# Design review: an antibody Fv against a Nocardia DUF7683 domain-containing protein

Target, possibly one domain of the full protein: MRLVVTVFDNASAGLVEEVDVTAVGHESAAELLGVPFENLVYVQPLNSEQVSEISRRTGIALTVDTDKRSYFLEGQAEFPGETWPPVDADE

Starting Fv: VH: EVQLQQSGTVLARPGASVKMSCEASGYTLTNDYMHWLKKRPGQGLEWIGTILAYIGFTSYNQRFKGKAKLTAVTSTSTAYMELSSLTNEDSAVYYCTRGGRGPALPFLFGYWGQGTTLTVSS VL: DIQMTQTTSSLSASLGDRVTISCRASQDVLYFLTWYQQKPDGTVKLLIYYPTKTASGVPSRFSGSGSGTDYSLTISNLEQEDVANYFCQQYLSPPLTFGGGTKLEIK

Predicted complex (target, then binder):
Amino acid sequence: MRLVVTVFDNASAGLVEEVDVTAVGHESAAELLGVPFENLVYVQPLNSEQVSEISRRTGIALTVDTDKRSYFLEGQAEFPGETWPPVDADE
Amino acid sequence: EVQLQQSGTVLARPGASVKMSCEASGYTLTNDYMHWLKKRPGQGLEWIGTILAYIGFTSYNQRFKGKAKLTAVTSTSTAYMELSSLTNEDSAVYYCTRGGRGPALPFLFGYWGQGTTLTVSS
Amino acid sequence: DIQMTQTTSSLSASLGDRVTISCRASQDVLYFLTWYQQKPDGTVKLLIYYPTKTASGVPSRFSGSGSGTDYSLTISNLEQEDVANYFCQQYLSPPLTFGGGTKLEIK
């Protein structure tokens, strides 16, 4: 299961960014969010502290601006031999 | 071509258990989610649960915990659902479904099996 | 549980018409709402996700809108192949829940 931070613009409601954060680790993510491990398959809203902590644990830069953006952790399917991000709906 | 082939119609008695199958072809059942849904006539779809076969991950609707058990055999690309302690309320069409190739959403129901009809006769 | 309500159970329209199918959630589902098309032969396809994004291979005459608790699927320039049942579904909060569906017919 690939862990992805999805970022939406509050004004347009459009998806503006997807960041692979699978390196944070599934158990580490569940602990950080305070949810049972099995709930990682659900979409998890992230607050600014949780986004910052994911950034620190992975070394991946994540800009936090919760006034303008909404952040979520999503579990995505992985297919062997396919690259991420997948071909999206606008193709 | 992705295709989900479900096992045939089941006639069962109250109190029995049934295990139905969903065989995936056109891809290898790996880190792809497999979902199970229940449909009764005149009622909406109900989500039963989800399995991510490669890591043995399962998630259940609370209403089906203890009723349904999801398993998978990756070497044969086959997912299974076992329903226990059957009652008339378990009579339904059951679907397996997987995510589509486009968006890799965790709860995308992009490909559906043909359904397995279960009839529990009193 | 988040209840998904499609108050219109059936809808009749003419070829070339524009129709809007509504879906209401009992609480905010944010961006995690999808629309599905179930054709009479039982085939189900994803149409719209992240309420406004069109899935791959879906004609541009299909569009999604809405936010919070109120969402819509719009079909422009209706064609005979659009005869189907249309469901919304939320995946923000367990258990996953579906709208009751809206059957679209061409008169």

The site spans target strands carrying Phe8, Phe72 and Glu74 to Gln76, a helical patch at Phe37, Glu38 and Val41, and neighbouring loops. The light chain (LC) covers Phe8, Phe72 and Val43, while the heavy chain (HC) meets the helical patch and the Ala77 to Phe79 loop. Both reach Tyr42.

Residues marked HC or LC are the binder's, numbered sequentially along each chain, and unmarked residues are the target's. Nothing here is measured: all structures and effects on binding are computed. Each design is compared with the template, the best binder up to that point.

## The LC aromatics and the Tyr42 contact

Design 1 combines LC Y31L, F32S and Y91P, and the predicted call is much weaker binding. In the template, LC Tyr31 in CDR1 lies against Phe8, Ala13, Ser70 and Phe72. LC Phe32 covers Phe8, Val43, Phe72 and Glu74, and LC Tyr91 in CDR3 meets Val43. The variant cannot be placed reliably, plausibly because three rings leave a largely hydrophobic patch at once.

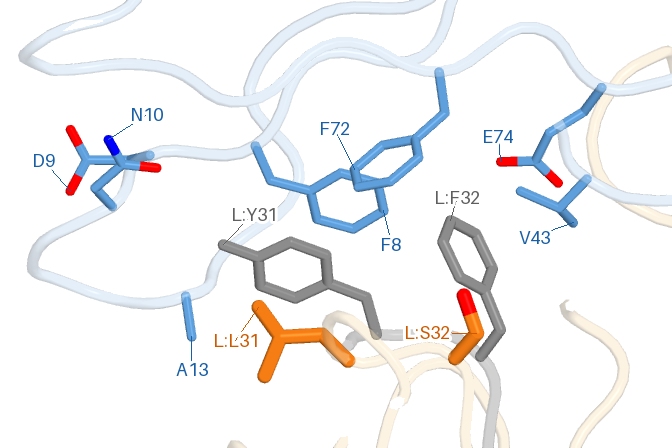
LC Y31L and F32S laid onto the earlier pose near Phe8, Val43 and Phe72, with old side chains gray, new ones orange and target residues blue. Dashes in these pictures mark polar contacts in a single prediction; the discussion ignores those that don't recur across predictions.

Design 2, bearing HC Y33W and LC Y91F, is predicted to perform like the template. HC Trp33 in CDR1 keeps Val41 but trades the tyrosine's contacts with Gln76 and Ala77 for Met1. LC Phe91 only grazes Val43 and Glu74. Gains and losses may cancel, and the template stands.

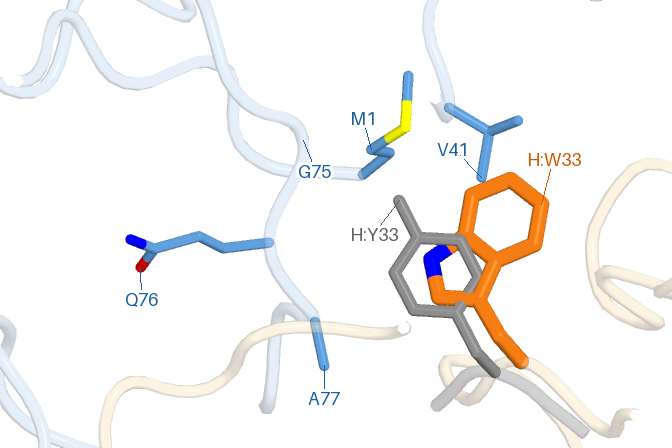
HC Y33W beside Met1, Val41, Gln76 and Ala77.

Swapped into the template, HC S59G and LC Y31T (design 3) sharply impair predicted binding. Glycine cannot make the side-chain hydrogen bond from HC Ser59 in CDR2 to Tyr42, and threonine offers far less surface than LC Tyr31. With no dependable pose, either loss could be responsible.

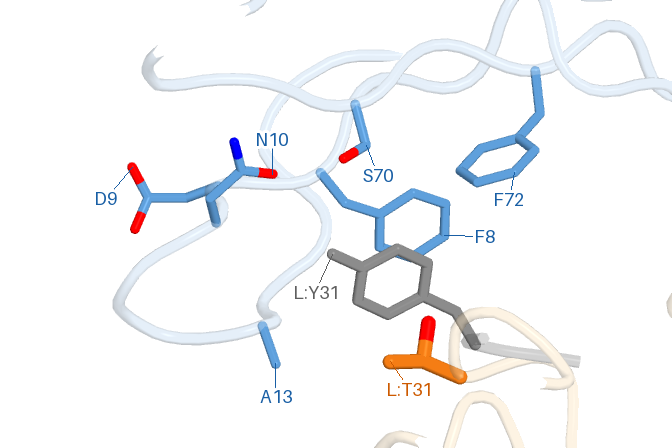
LC Y31T laid onto the earlier pose near Phe8, Ala13 and Phe72.

Design 4, with HC A104V and LC Y31Q, is probably far looser than the template in the model. HC Ala104 in CDR3 makes a backbone hydrogen bond with Ala77, which a branched valine might disturb. Glutamine puts a flexible polar chain where the LC ring meets two phenylalanines. The new contacts are unresolved.

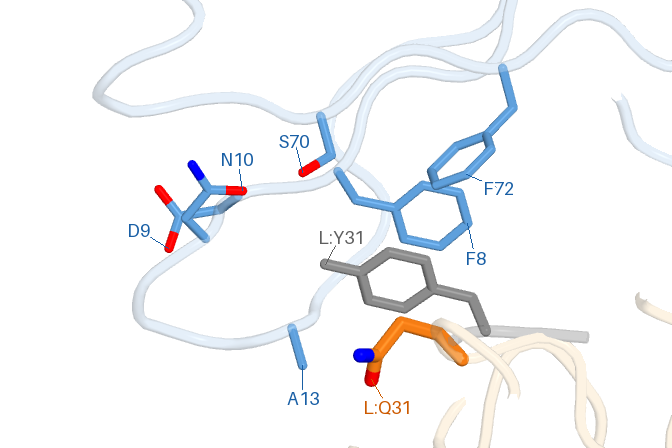
LC Y31Q near Phe8, Ala13, Ser70 and Phe72.

For design 5, with LC Y50F and S56L in CDR2, predicted affinity falls steeply. LC Tyr50 rests on Phe8, Leu15 and Glu74 and hydrogen-bonds to Glu74, whereas LC Ser56 only skims the target's C-terminal tail. The missing hydroxyl is the likelier cause, though the edits are not separated and the pose is uncertain.

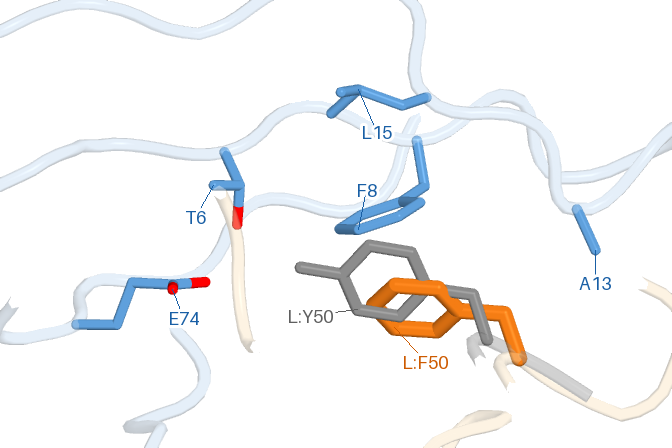
LC Y50F near Phe8, Leu15 and Glu74.

If design 6, with HC S59H and LC Y49M, is tested, it is expected to come out far behind the template. Histidine replaces the serine bonded to Tyr42, and methionine replaces a framework tyrosine with no consistent target contact. No reliable complex emerges. The cause could be a disturbed hydrogen bond or weaker support for the nearby loops.

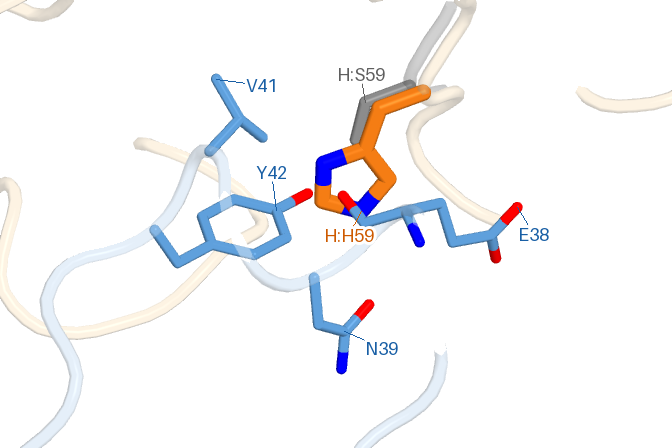
HC S59H laid onto the earlier pose near Glu38, Val41 and Tyr42.

## The HC loops around Met1 and the helical patch

Design 7 pairs HC L52Y and F57I in CDR2, and the predicted call is enhanced binding. HC Leu52 touches only Met1, while the tyrosine also reaches Ala77 and hydrogen-bonds to the Glu78 backbone. HC Ile57 keeps the phenylalanine's contacts with Phe37, Glu38 and Val41, and HC Ile55 gains Met1. The tyrosine's reach and hydroxyl may explain the gain, although neither edit is tried alone. Both enter the template.

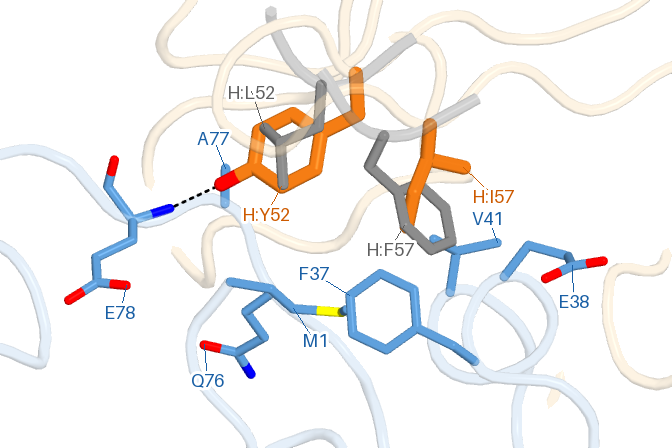
HC F57I and L52Y among Met1, Phe37, Val41, Ala77 and Glu78.

Design 8, bearing HC I57T, HC R98E and LC L92F, is predicted to underperform the template badly. Threonine offers the helical patch less hydrophobic surface than HC Ile57. HC Arg98 and LC Leu92, both in CDR3 loops, only brush Phe79 and Val43 respectively, but reversing the arginine's charge beside an acidic target may also cost. No trustworthy pose distinguishes these possibilities.

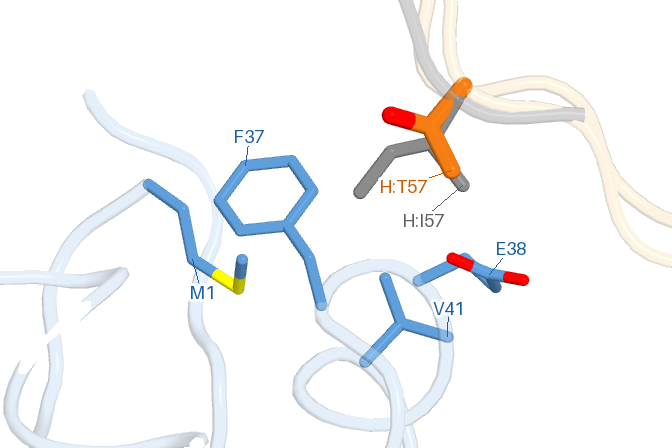
HC I57T laid onto the earlier pose near Phe37, Glu38 and Val41.

Swapped into the template, HC N31G and Y33F in CDR1 (design 9) boost predicted binding. HC Asn31 leans on Phe79 in this template, whereas the glycine makes a backbone hydrogen bond with Glu78. HC Phe33 keeps Val41 and Ala77 and adds Met1, and HC Ile55 gains Phe37. A more flexible backbone and a less polar ring may together seat the loop better. Both edits are carried forward.

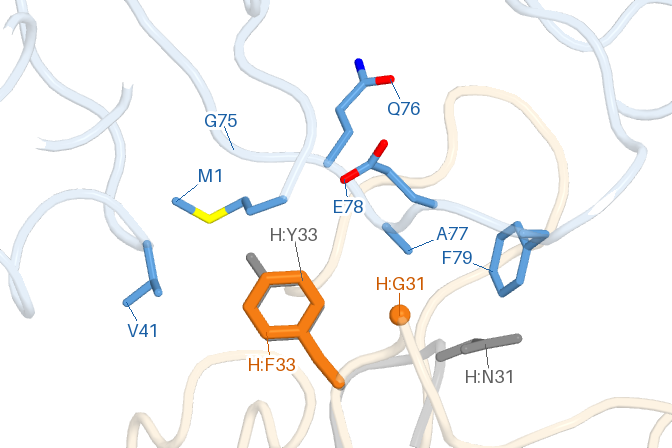
HC Y33F and N31G near Met1, Val41, Ala77, Glu78 and Phe79.

## HC CDR3 and LC CDR1

Design 10, with HC R98K, LC F32I and LC T54R, is probably much looser than the template by prediction. The lysine conserves charge at a marginal contact, and LC Thr54 makes no lasting contact. Suspicion therefore falls on losing the flat LC Phe32 ring against Phe8, Val43 and Phe72, though the variant has no settled pose.

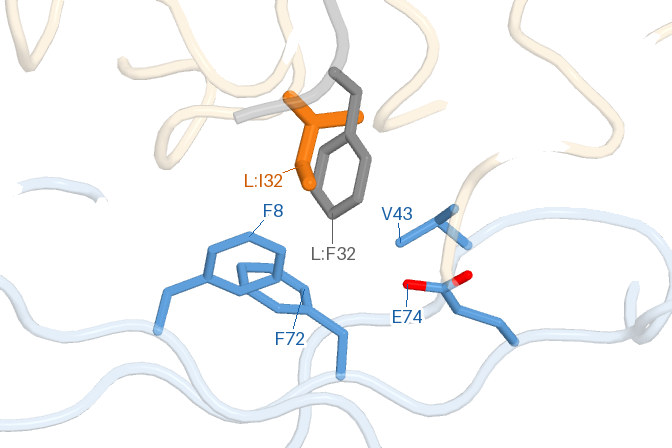
LC F32I near Phe8, Val43, Phe72 and Glu74.

For design 11, with HC D32E, R98F and P103F, predicted affinity stays level. HC Glu32 keeps the aspartate's contact with Phe79, while HC Phe98 loses the arginine's slight one. HC Phe103 gives up a backbone hydrogen bond to Gln76 and just reaches Ala89.

Elsewhere, HC Tyr52 shifts its hydrogen bond from the Met1 backbone to that of Glu78, and HC Gly31 loses its own. HC Ile55 leaves Phe37, while new contacts form at Pro80 and Glu82. The exchanges appear to balance, so arginine at HC 98 seems dispensable. The template is unchanged.

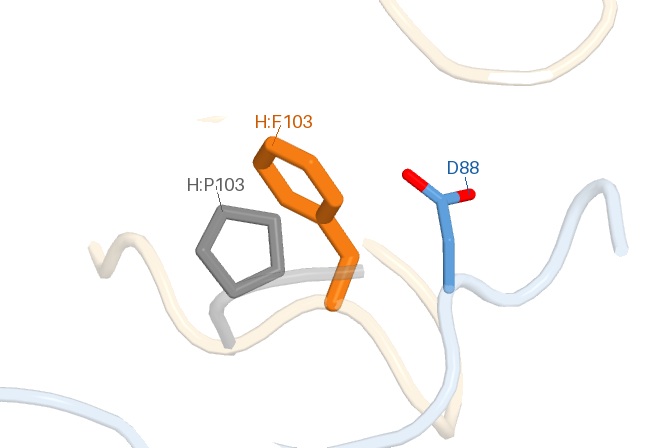
HC P103F near Asp88, with the old binder laid onto the new pose.

If design 12, with LC Y31V and F32L, is tested, it is predicted to finish far behind the template. LC Val31 retains only a glancing contact with Ala13. LC Leu32 keeps Val43 and Phe72, but neither residue now covers Phe8. LC Leu30 and LC Leu92 gain Pro45 without making up the deficit, which suggests that this surface needs ring-sized coverage as well as hydrophobicity.

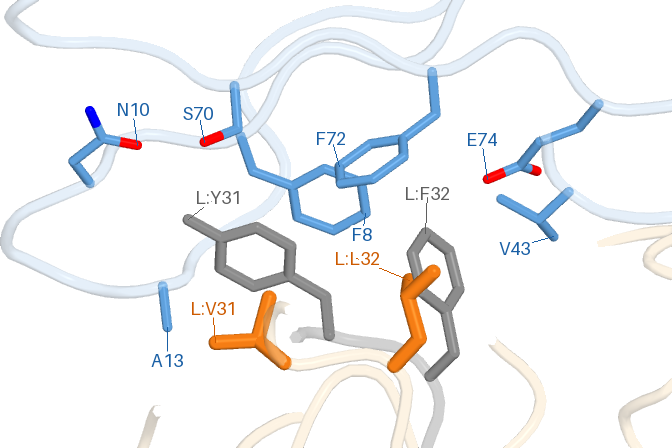
LC Y31V and F32L near Phe8, Ala13, Val43 and Phe72.

Design 13 joins HC P106L with LC Y31K, and the predicted call is greatly reduced binding. HC Pro106 sits against Gly75, where leucine may be too bulky, and lysine puts a charge where LC Tyr31 meets Phe8 and Phe72. The model finds no convincing placement, so both explanations are tentative.

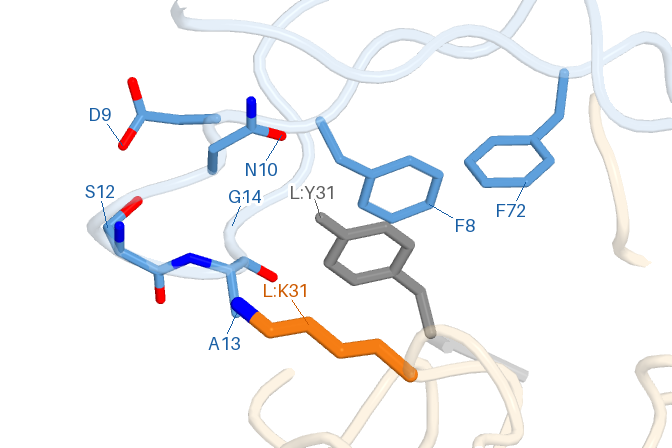
LC Y31K laid onto the earlier pose near Phe8, Ala13 and Phe72.

## The target's strands and their flanks

Design 14, bearing HC I55L, L105Y and P106A, is predicted to outperform the template. In CDR3, HC Leu105 touches only Gln76, while the tyrosine spreads across Val4, Thr6, Glu74 and Gln76 and hydrogen-bonds to Glu18 and Gln76. HC Ala106 makes a backbone hydrogen bond with Gly75, plausibly through the amide hydrogen that proline lacks. In CDR2, HC Leu55 adds Met1 and His26 to the existing Phe37 contact, and HC Asp32 in CDR1 gains Ala77. Every edit adds interactions, so the credit cannot be divided. All three join the template.

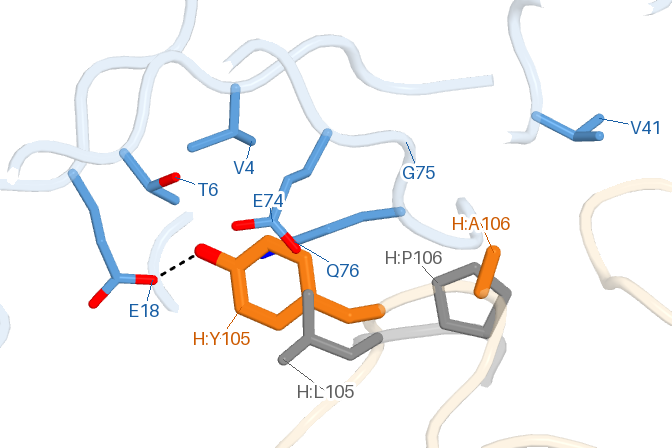
HC L105Y and P106A beside Val4, Thr6, Glu18, Gly75 and Gln76.

Swapped into the template, LC Y31F and K53R (design 15) severely impair predicted binding. The first edit keeps the ring and removes a hydroxyl with no identified hydrogen bond to the target. The second conserves charge at a CDR2 position with no regular contact. The pose becomes unreliable, and the template's contacts do not explain why.

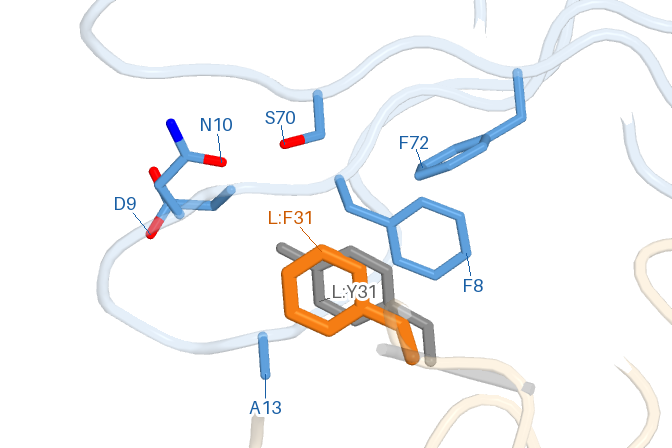
LC Y31F near Phe8, Ala13, Ser70 and Phe72.

Design 16, with HC T28S, HC A104G and LC L30R, is probably looser than the template in the model. HC 28 stays clear of the target in both forms. HC Gly104 loses the alanine's backbone bond to Ala77 and only grazes Gly75 and Gln76. LC Arg30 trades the leucine's firm contact with Phe72 for faint ones there and at Ser70. HC Tyr105 also leaves Val4 and Thr6, and HC Asp32 leaves Ala77, suggesting that the HC loops sit less securely.

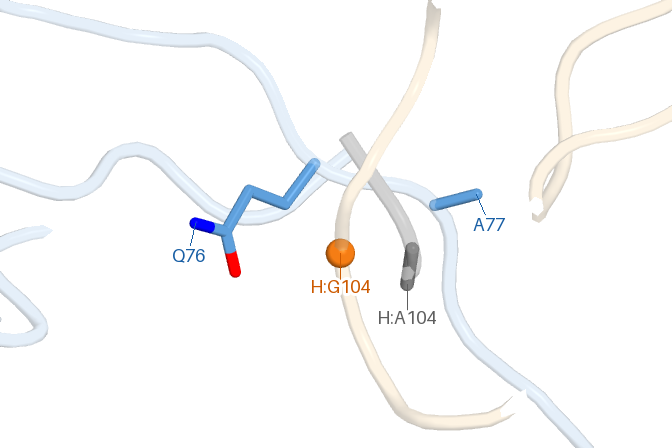
HC A104G beside Gln76 and Ala77.

For design 17, with HC S59Y, HC Y105R and LC Y31F, predicted affinity falls sharply. HC Tyr59 replaces the serine's bond to Tyr42 with one to the Glu38 backbone and lies against Glu38, Val41 and Tyr42. HC Arg105 forms a salt bridge with Glu18 and still touches Gln76, but loses Val4, Thr6 and Glu74. HC Phe33 also loses Gln76, and HC Leu55 loses Met1 and His26. LC Phe31 keeps all the tyrosine's contacts, so the visible damage is on the HC side, where a salt bridge may be a poor exchange for a broad ring contact.

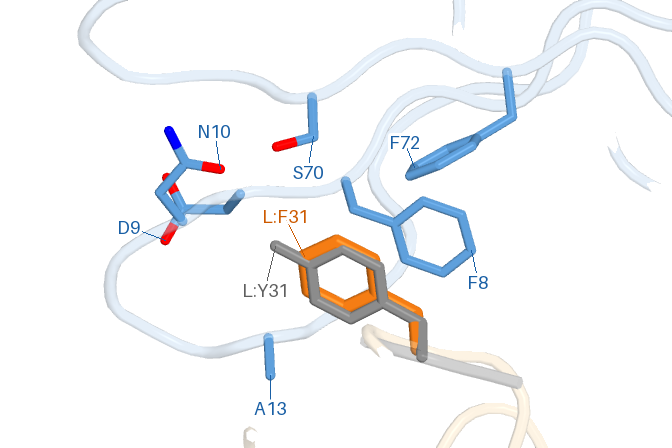
LC Y31F against Phe8, Ala13, Ser70 and Phe72.

## The whole interface

The best binder is design 14, which carries HC N31G, Y33F, L52Y, I55L, F57I, L105Y and P106A with the original LC. It is predicted to bind far better than the starting Fv, with a confidently modelled interface.

Its sequence: VH: EVQLQQSGTVLARPGASVKMSCEASGYTLTGDFMHWLKKRPGQGLEWIGTIYAYLGITSYNQRFKGKAKLTAVTSTSTAYMELSSLTNEDSAVYYCTRGGRGPAYAFLFGYWGQGTTLTVSS VL: DIQMTQTTSSLSASLGDRVTISCRASQDVLYFLTWYQQKPDGTVKLLIYYPTKTASGVPSRFSGSGSGTDYSLTISNLEQEDVANYFCQQYLSPPLTFGGGTKLEIK

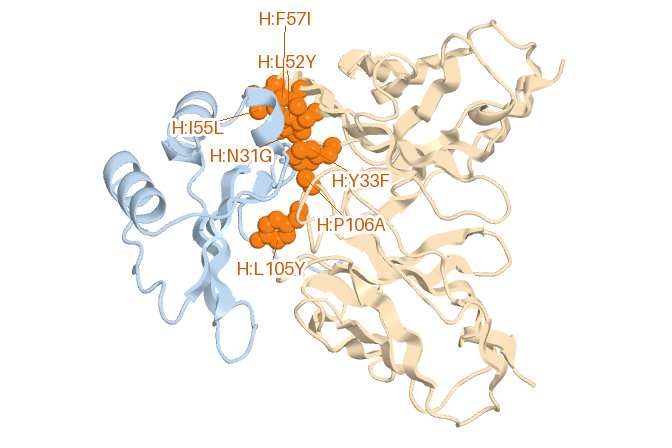
The final complex, with the target pale blue, the binder pale orange and side chains that differ from the start as orange spheres.

## What this target wants

The predictions favor aromatic cover over Phe8 and Phe72, from LC Tyr31 and LC Phe32, with LC Leu30 alongside and LC Tyr50 bonded to Glu74. Every design that replaces one of those three rings is predicted to be far worse, although each also carries other edits.

Along Gly75 to Glu78, they favor backbone pairing through small residues: HC Gly31, Ala104 and Ala106. HC Tyr105 suits the adjacent strands, offering a broad ring and hydrogen bonds to Glu18 and Gln76. Around Met1 and the helical patch, they favor hydrophobic HC Phe33, Leu55 and Ile57, with HC Tyr52 bonding to the target backbone. At Tyr42, HC Ser59 is the best-supported partner, with HC Trp47, HC Phe107 and LC Pro94 close by.

The predictions argue against small, polar or charged replacements for the LC rings, and against trading HC Tyr105 for a salt bridge. They also suggest caution with glycine or valine at HC 104, leucine at HC 106 and threonine at HC 57.